The target was hemerythrin from Magelona berkeleyi, or possibly one domain of it, and the binder was a 118-residue nanobody.

Target sequence: MPSYKCPEPYVWDCSFRTFYQQIDEDHKGLFLATFTVAAFPFSKSALKNLNAVMIQHFVNEENIMKRAEYVGFPEHKKIHDEFLAKLAGFSCPVGQGDIDFAKQWLVDHVKNIDFKYKRQL

Starting nanobody: QVQLVQSGGGLVQAGGSLRLSCAASVRTFIFHFVGWYRQAPGKQRELVADITLGGDSDYADSGKGRFTISRDNAKNTVYLQMNRLKPEDTAVYYCHAIMQGGRPQLAWGQGTQVTVSS

Predicted structure:
């Protein structure tokens, strides 16, 4: 799967649009939360918020996929669960390697995995 | 570009109090996330307190119980109340924030000196 360039500054842009309103709004929030941890790696509040918004977004997105009976849902959920497990292992100060991983994961997940459900939800 | 303007520092005796302020230069920019950092001579800049848009706050051990971060959304200003100051609190204090007024922007304040004499 291709690796996409992370935006600088790390902010959602139209290249990430799925054209599903709730998902796109959630994604803007995920980019902002990731950007916040990157800017404030010592902040427990920033890391807690990233975990919380990621969990809520995955619940939202998975419910949309289930409601649409999207055939890719089981594999997509597995990817979500694996990332949440990794994210739960982050601790403050969040290391640059973990920050770079989270930034790259989100960009690649949206464009490689989320884009698969376009026009099917 | 949003700028963060700081005020409220100065010289104070040990045991005293100061309140630092950090205000956005443009009213349409909202503090999404803000932290207060400090840097003493010869030391690395360290986070001392932060606050989210929702009002959740956190504190470094060095100021816990003595420092309070707060926000006044009507004045578009964030405060650091510092009580029971110690000479070890002597540093330049910086506010650092993610501002939202369209596209998110990261900004630093200009810094303010806090000097605590014994």
């Amino acid at each position: 799967m291709p690796s996409y360039k992370c935006p600088e500054p790390y902010v959602w842009d139209c290249s990430f649009r799925t054209f599903y309103q709730q998902i796109d709004e959630d994604h803007k929030g995920l980019f902002l939360a990731t950007f916040t941890v990157a800017a404030f790696p010592f902040s427990k509040s920033a890391l807690k918020n990233l975990n919380a918004v990621m969990i809520q977004h995955f619940v939202n997105e998975e419910n949309i996929m289930k409601r649409a009976e999207y055939v890719g849902f089981p594999e997509h959920k597995k990817i979500h669960d694996e990332f949440l497990a990794k994210l739960a292992g982050f601790s403050c100060p969040v290391g640059q390697g973990d920050i770079d991983f989270a930034k790259q994961w989100l960009v690649d997940h949206v464009k490689n995995i989320d884009f698969k459900y376009k026009r099917q939800l | 570009q949003v700028q963060l303007v700081q005020s409220g520092g100065g010289l104070v005796q040990a045991g005293g109090s100061l309140r630092l302020s950090c205000a956005a230069s443009v009213r349409t920019f909202i503090f999404h996330f803000v932290g207060w950092y400090r840097q003493a001579p010869g030391k690395q800049r360290e986070l001392v307190a932060d606050i989210t848009l929702g009002g959740d706050s956190d504190y470094a051990d060095s100021g816990k119980g003595r420092f309070t971060i707060s926000r006044d959304n009507a004045k578009n200003t964030v405060y650091l109340q510092m009580n029971r100051l110690k000479p070890e609190d002597t540093a330049v204090y910086y506010c650092h924030a993610i501002m939202q007024g369209g596209r998110p922007q990261l900004a630093w304040g200009q810094g303010t000196q806090v000097t605590v004499s014994s």

The site lay mainly on helical residues of the target, including Leu32, Phe35, Thr36, Ala39 and the stretch from Lys44 to Ala52, with loop residues Pro9, Val11, Phe40, Phe42 and Ser43. All structures and outcomes here were computed, and none was tested by experiment. Each chain is numbered sequentially, without an antibody numbering scheme. Mutations were always in the binder, and the residues they contacted were the target's. Each trial modified, and was compared with, the best design so far, called the incumbent.

Trial 1 combined G35S in CDR1 with A97F in CDR3, at positions that only grazed target Phe40. The design ranked worse. Ser35 now packed against Phe40 while Phe97 stayed marginal, and the binder's framework residues Tyr37 and Leu47 lost contacts. The added bulk may have shifted the binder, though neither mutation was isolated.

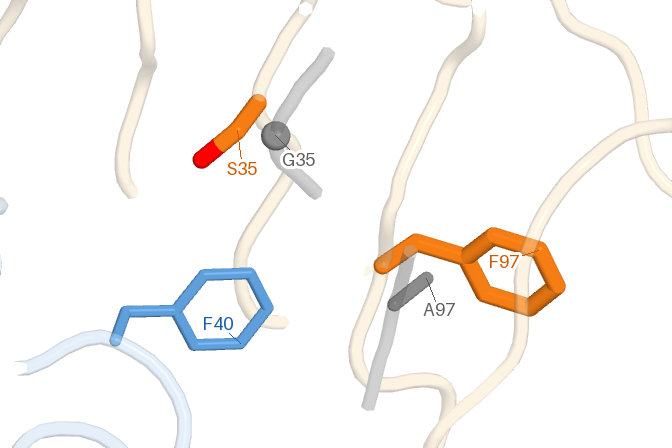
G35S and A97F beside target Phe40, with old side chains in gray, new ones in orange and target residues in blue. These views use one predicted model apiece and draw its polar contacts as dashes; a bond that most other predictions lack is treated as absent in the text.

Trial 2 made H32Y in CDR1, where histidine rested on target Leu32. The modelled interaction got stronger, and this design became the incumbent. Tyrosine kept that packing and added a hydrogen bond to target Asn49, probably because its longer, hydroxyl-tipped ring could serve both a hydrophobic and a polar partner.

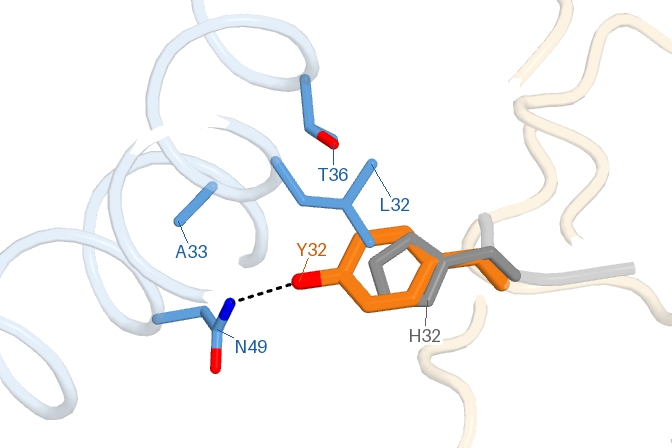
H32Y with target Leu32, Ala33, Thr36 and Asn49.

Trial 3 paired F33Q with P104F. Binder Phe33 had spanned target Thr36, Phe40, Ser43, Ser45 and Ala46, while Pro104 lay against Val11 and Leu32. The result ranked far worse. Gln33 hydrogen-bonded to Ser43 but covered less surface, Phe104 lost Val11, and binder Tyr32 lost its bond to Asn49. One new polar contact apparently could not offset these losses.

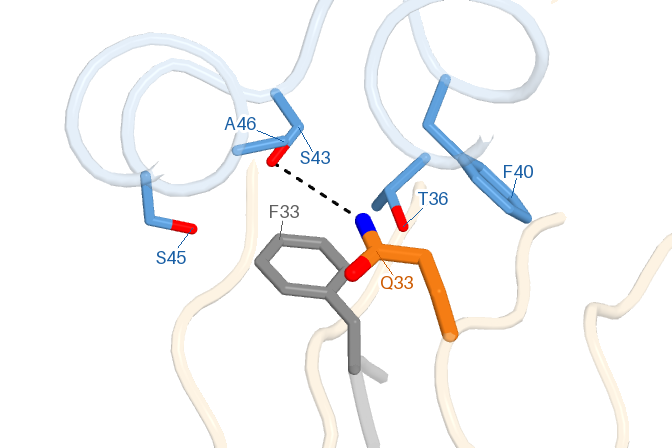
F33Q with target Thr36, Phe40, Ser43, Ser45 and Ala46.

Trial 4 introduced R103T in CDR3, whose arginine leaned on target Pro9. The ranking was essentially unchanged, and the incumbent stayed. Threonine merely brushed Val11, suggesting that the Pro9 contact contributed little.

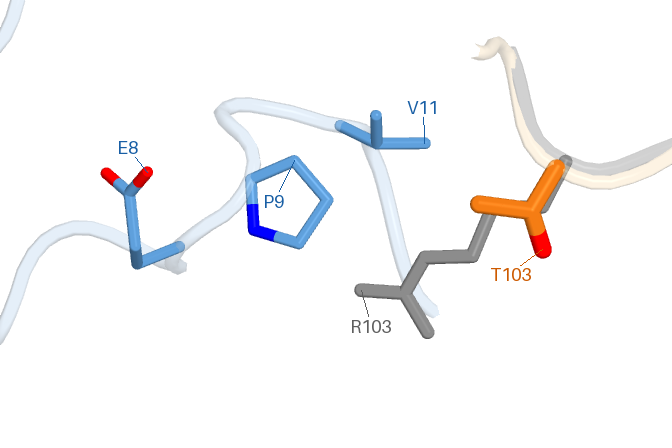
R103T with target Glu8, Pro9 and Val11.

In trial 5, H96W replaced a CDR3 histidine packed against target Phe40. The modelled interaction weakened. Tryptophan still met Phe40, but binder Leu47 lost target Phe42 and Ser43, and binder Phe33 lost Ser45. Despite new contacts elsewhere, the larger ring seemed to unsettle its neighbors.

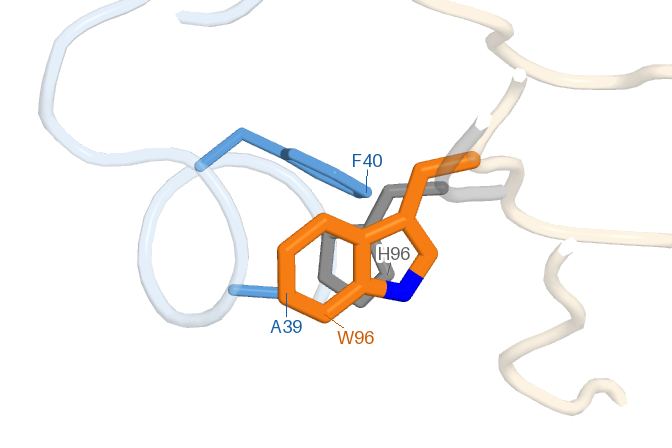
H96W with target Ala39 and Phe40.

Trial 6 brought together Y32F and F33T, altering the binder's link to target Leu32 and Asn49 and its broad contact from Thr36 to Ala46. The pair was computed to be strongly unfavorable. Phe32, lacking a hydroxyl, kept only Leu32, and Thr33 reached only Thr36 and Phe40. Either the missing hydrogen bond or the reduced coverage could have been responsible.

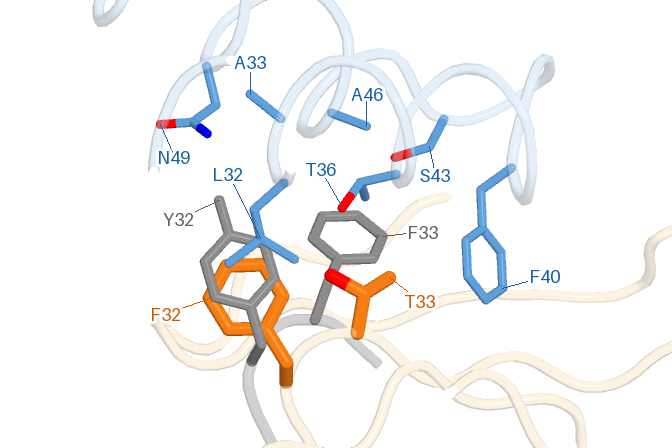
Y32F and F33T with target Leu32, Thr36, Phe40, Ser43, Ala46 and Asn49.

Trial 7 tested I30S and I98V. Binder Ile30 had no stable target contact, whereas Ile98 sat against target Phe35, Thr36 and Phe40. This design ranked better and took over as incumbent. Val98 retained all three partners, Ser30 remained off the interface, and binder Thr52 gained packing on Ser45. Valine may have fitted more comfortably, but the contacts did not reveal which mutation helped.

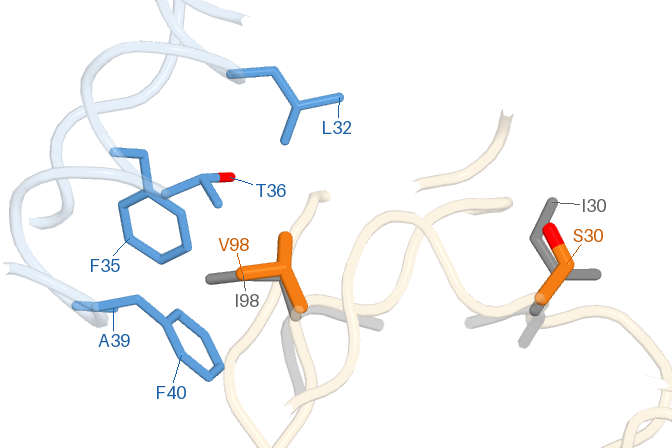
I30S and I98V with target Leu32, Phe35, Thr36, Ala39 and Phe40.

Trial 8 combined G35Y, at the glycine skimming target Phe40, with L106W, at a CDR3 leucine packed on target Phe35 and Ala39. The modelled interaction became much weaker. Both new rings met Phe40, but position 106 gave up its former partners and binder Phe33 lost Ser43 and Ser45. Two large aromatics probably crowded this patch.

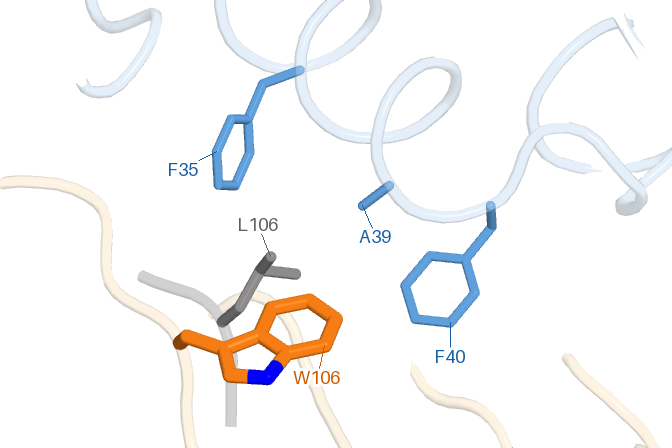
L106W with target Phe35, Ala39 and Phe40.

Trial 9 applied Y32P and G35E. The tyrosine had packed on target Leu32 and Thr36 and bonded to Asn49, and the glycine lay just within reach of Phe40. The variant ranked far worse. No reliable bound arrangement emerged, so its contacts could not be read. Proline might have distorted CDR1, and glutamate would have put a charge beside a hydrophobic ring.

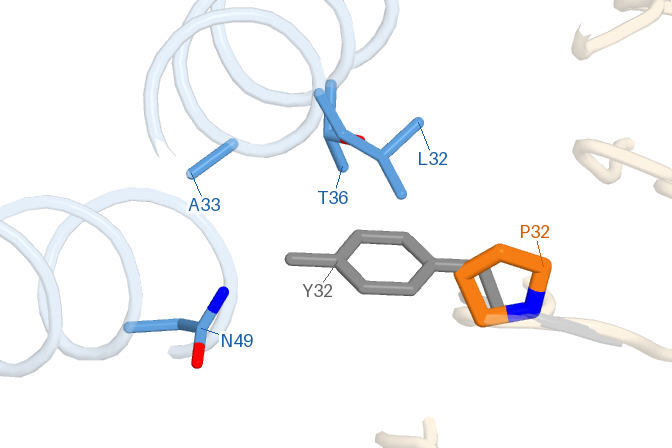
Y32P, laid onto the earlier design's pose, with target Leu32, Ala33, Thr36 and Asn49.

Trial 10 revisited R103T on the current incumbent, where the arginine only glanced off target Pro9 and Val11. Again the ranking held about level, and the mutation was not kept. Threonine lightly touched Val11, as would suit a peripheral position.

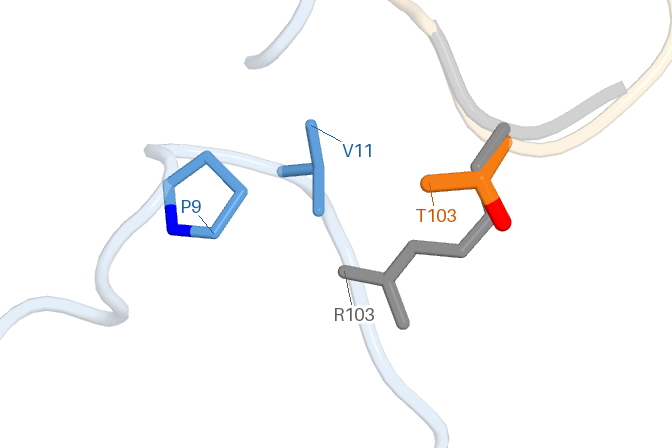
R103T with target Pro9 and Val11.

Trial 11 joined Y32K, at the tyrosine contacting target Leu32, Thr36 and Asn49, to D58R, at a CDR2 aspartate loosely touching Lys44 and Ser45. The combination was computed to be highly unfavorable. Lys32 retained only Leu32. Arg58 packed on Lys44 and Ser45 but came close to target Lys48, so charge repulsion may have compounded the loss of the tyrosine.

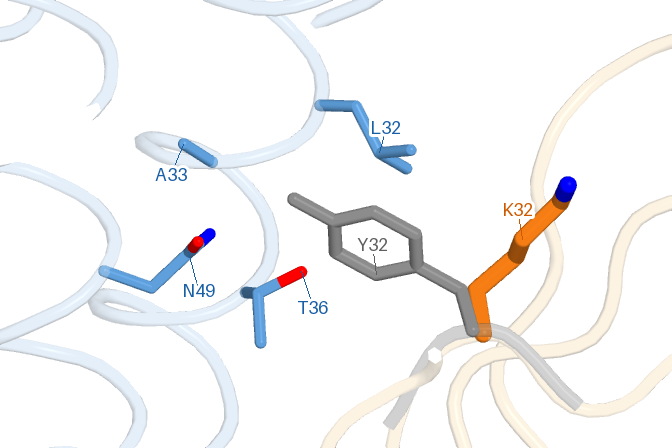
Y32K with target Leu32, Ala33, Thr36 and Asn49.

In trial 12, V98A accompanied R103G. The valine had packed on target Phe35, Thr36 and Phe40, and the arginine had grazed Pro9 and Val11. A much weaker modelled interaction followed. Ala98 scarcely reached Thr36 and Phe40, Gly103 made no lasting contact, and binder Tyr37 and Leu47 lost packing. Alanine was probably too small, although glycine could also have loosened CDR3.

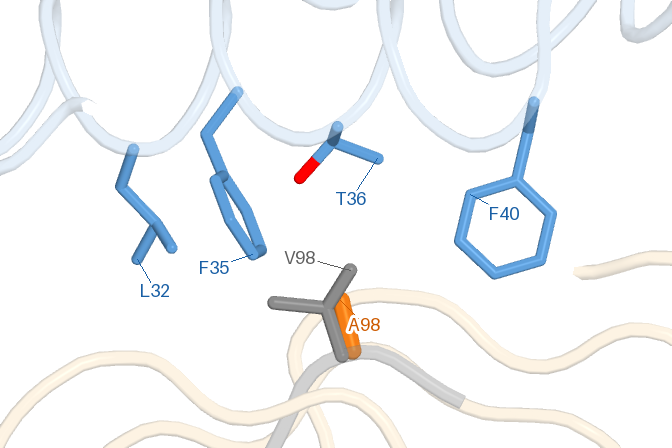
V98A with target Leu32, Phe35, Thr36 and Phe40.

Trial 13 coupled Y32R with G35N, replacing the tyrosine on target Leu32, Thr36 and Asn49 and the glycine near Phe40. It ranked worse. Arg32 held only Leu32, and Asn35 packed on Phe40 while binder Tyr37 lost that contact. Arginine's flexible chain seemed a poor substitute for the ring, though asparagine may have shared the cost.

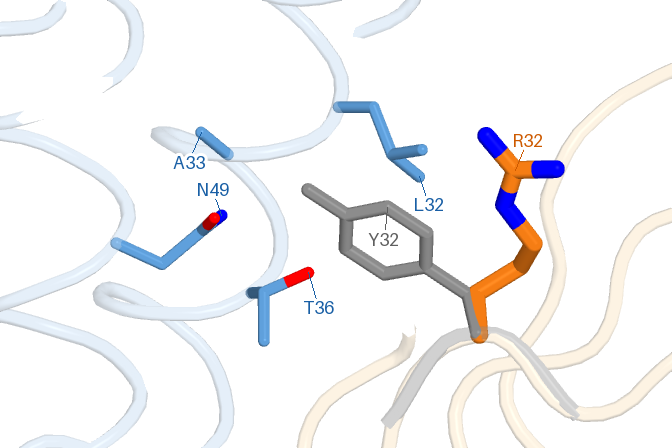
Y32R with target Leu32, Ala33, Thr36 and Asn49.

Trial 14 made S57G and D58S in CDR2, where both residues lightly touched target Ser45 and the aspartate also brushed Lys44. The computed effect was roughly neutral, leaving the incumbent in place. Only a faint contact between Ser58 and Ser45 remained, implying that neither original side chain mattered much.

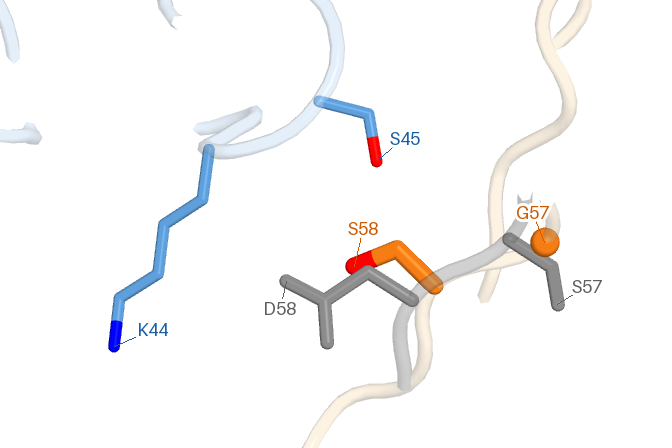
S57G and D58S with target Lys44 and Ser45.

Trial 15 introduced Y32I alone, at the residue bridging target Leu32, Thr36 and Asn49. The design ranked far worse. Isoleucine kept Leu32 but lost the other two, and binder Thr52 left Ser45. Hydrophobicity alone thus appeared insufficient without tyrosine's reach and hydroxyl.

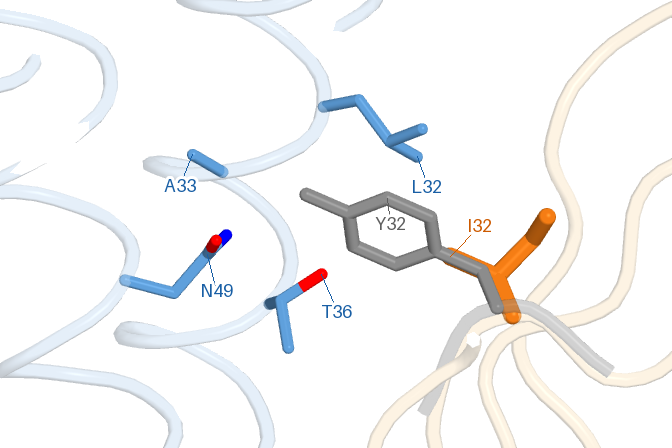
Y32I with target Leu32, Ala33, Thr36 and Asn49.

Trial 16 paired G35A, beside target Phe40, with D56Y, at a CDR2 aspartate that had no consistent target contact. The modelled interaction got stronger, and both mutations were kept. Binder Ala35 packed on Phe40, and Tyr56 lay across target Ser45, Lys48, Asn49 and Ala52. Binder Asp58 gained a backbone hydrogen bond to Ser45 and Leu106 reached Phe40, while Phe33 lost Ser45. The ring plausibly covered unused helical surface and the methyl filled a small gap, but their contributions were not separated.

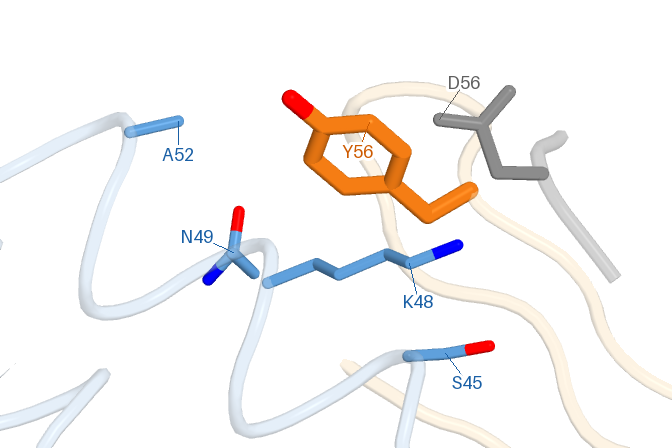
D56Y with target Ser45, Lys48, Asn49 and Ala52.

This last design, carrying I30S, H32Y, G35A, D56Y and I98V, was the best overall. It ranked far better than the start, and its interface was predicted with confidence.

Final nanobody: QVQLVQSGGGLVQAGGSLRLSCAASVRTFSFYFVAWYRQAPGKQRELVADITLGGYSDYADSGKGRFTISRDNAKNTVYLQMNRLKPEDTAVYYCHAVMQGGRPQLAWGQGTQVTVSS

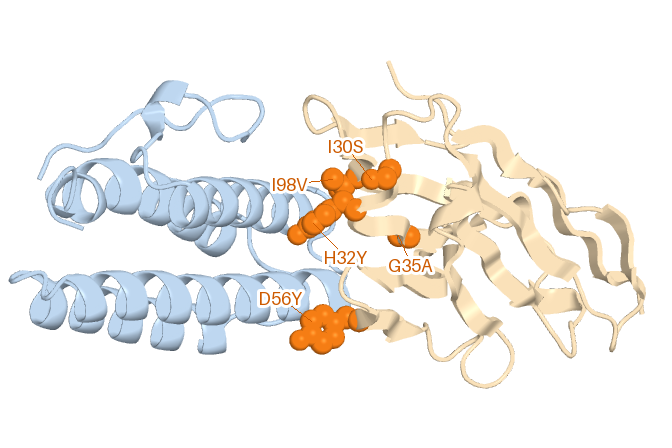
The final complex, with the target in pale blue, the binder in pale orange and side chains that differ from the start as orange spheres.

For this target, the predictions favored close hydrophobic packing around Phe40, flanked by polar contacts. At binder position 32 they favored tyrosine, covering target Leu32 and bonding to Asn49, and every design that replaced it ranked worse. The best design also used phenylalanine at 33, a mid-sized branched side chain at 98 and leucine at 106, with binder Tyr37 and His96 further enclosing Phe40 and Pro104 covering target Val11 and Leu32. Binder Asp50 hydrogen-bonded to target Ser43 and Ser45 but was never varied. Alanine at 35 and tyrosine at 56 were favored as a pair, while positions 57, 58 and 103 tolerated some smaller residues. The predictions argued against tryptophan at 96 and, less certainly because the mutations came in pairs, against larger or polar residues at 35, tryptophan at 106, shrinking 33, alanine at 98 and positive charge near target Lys48.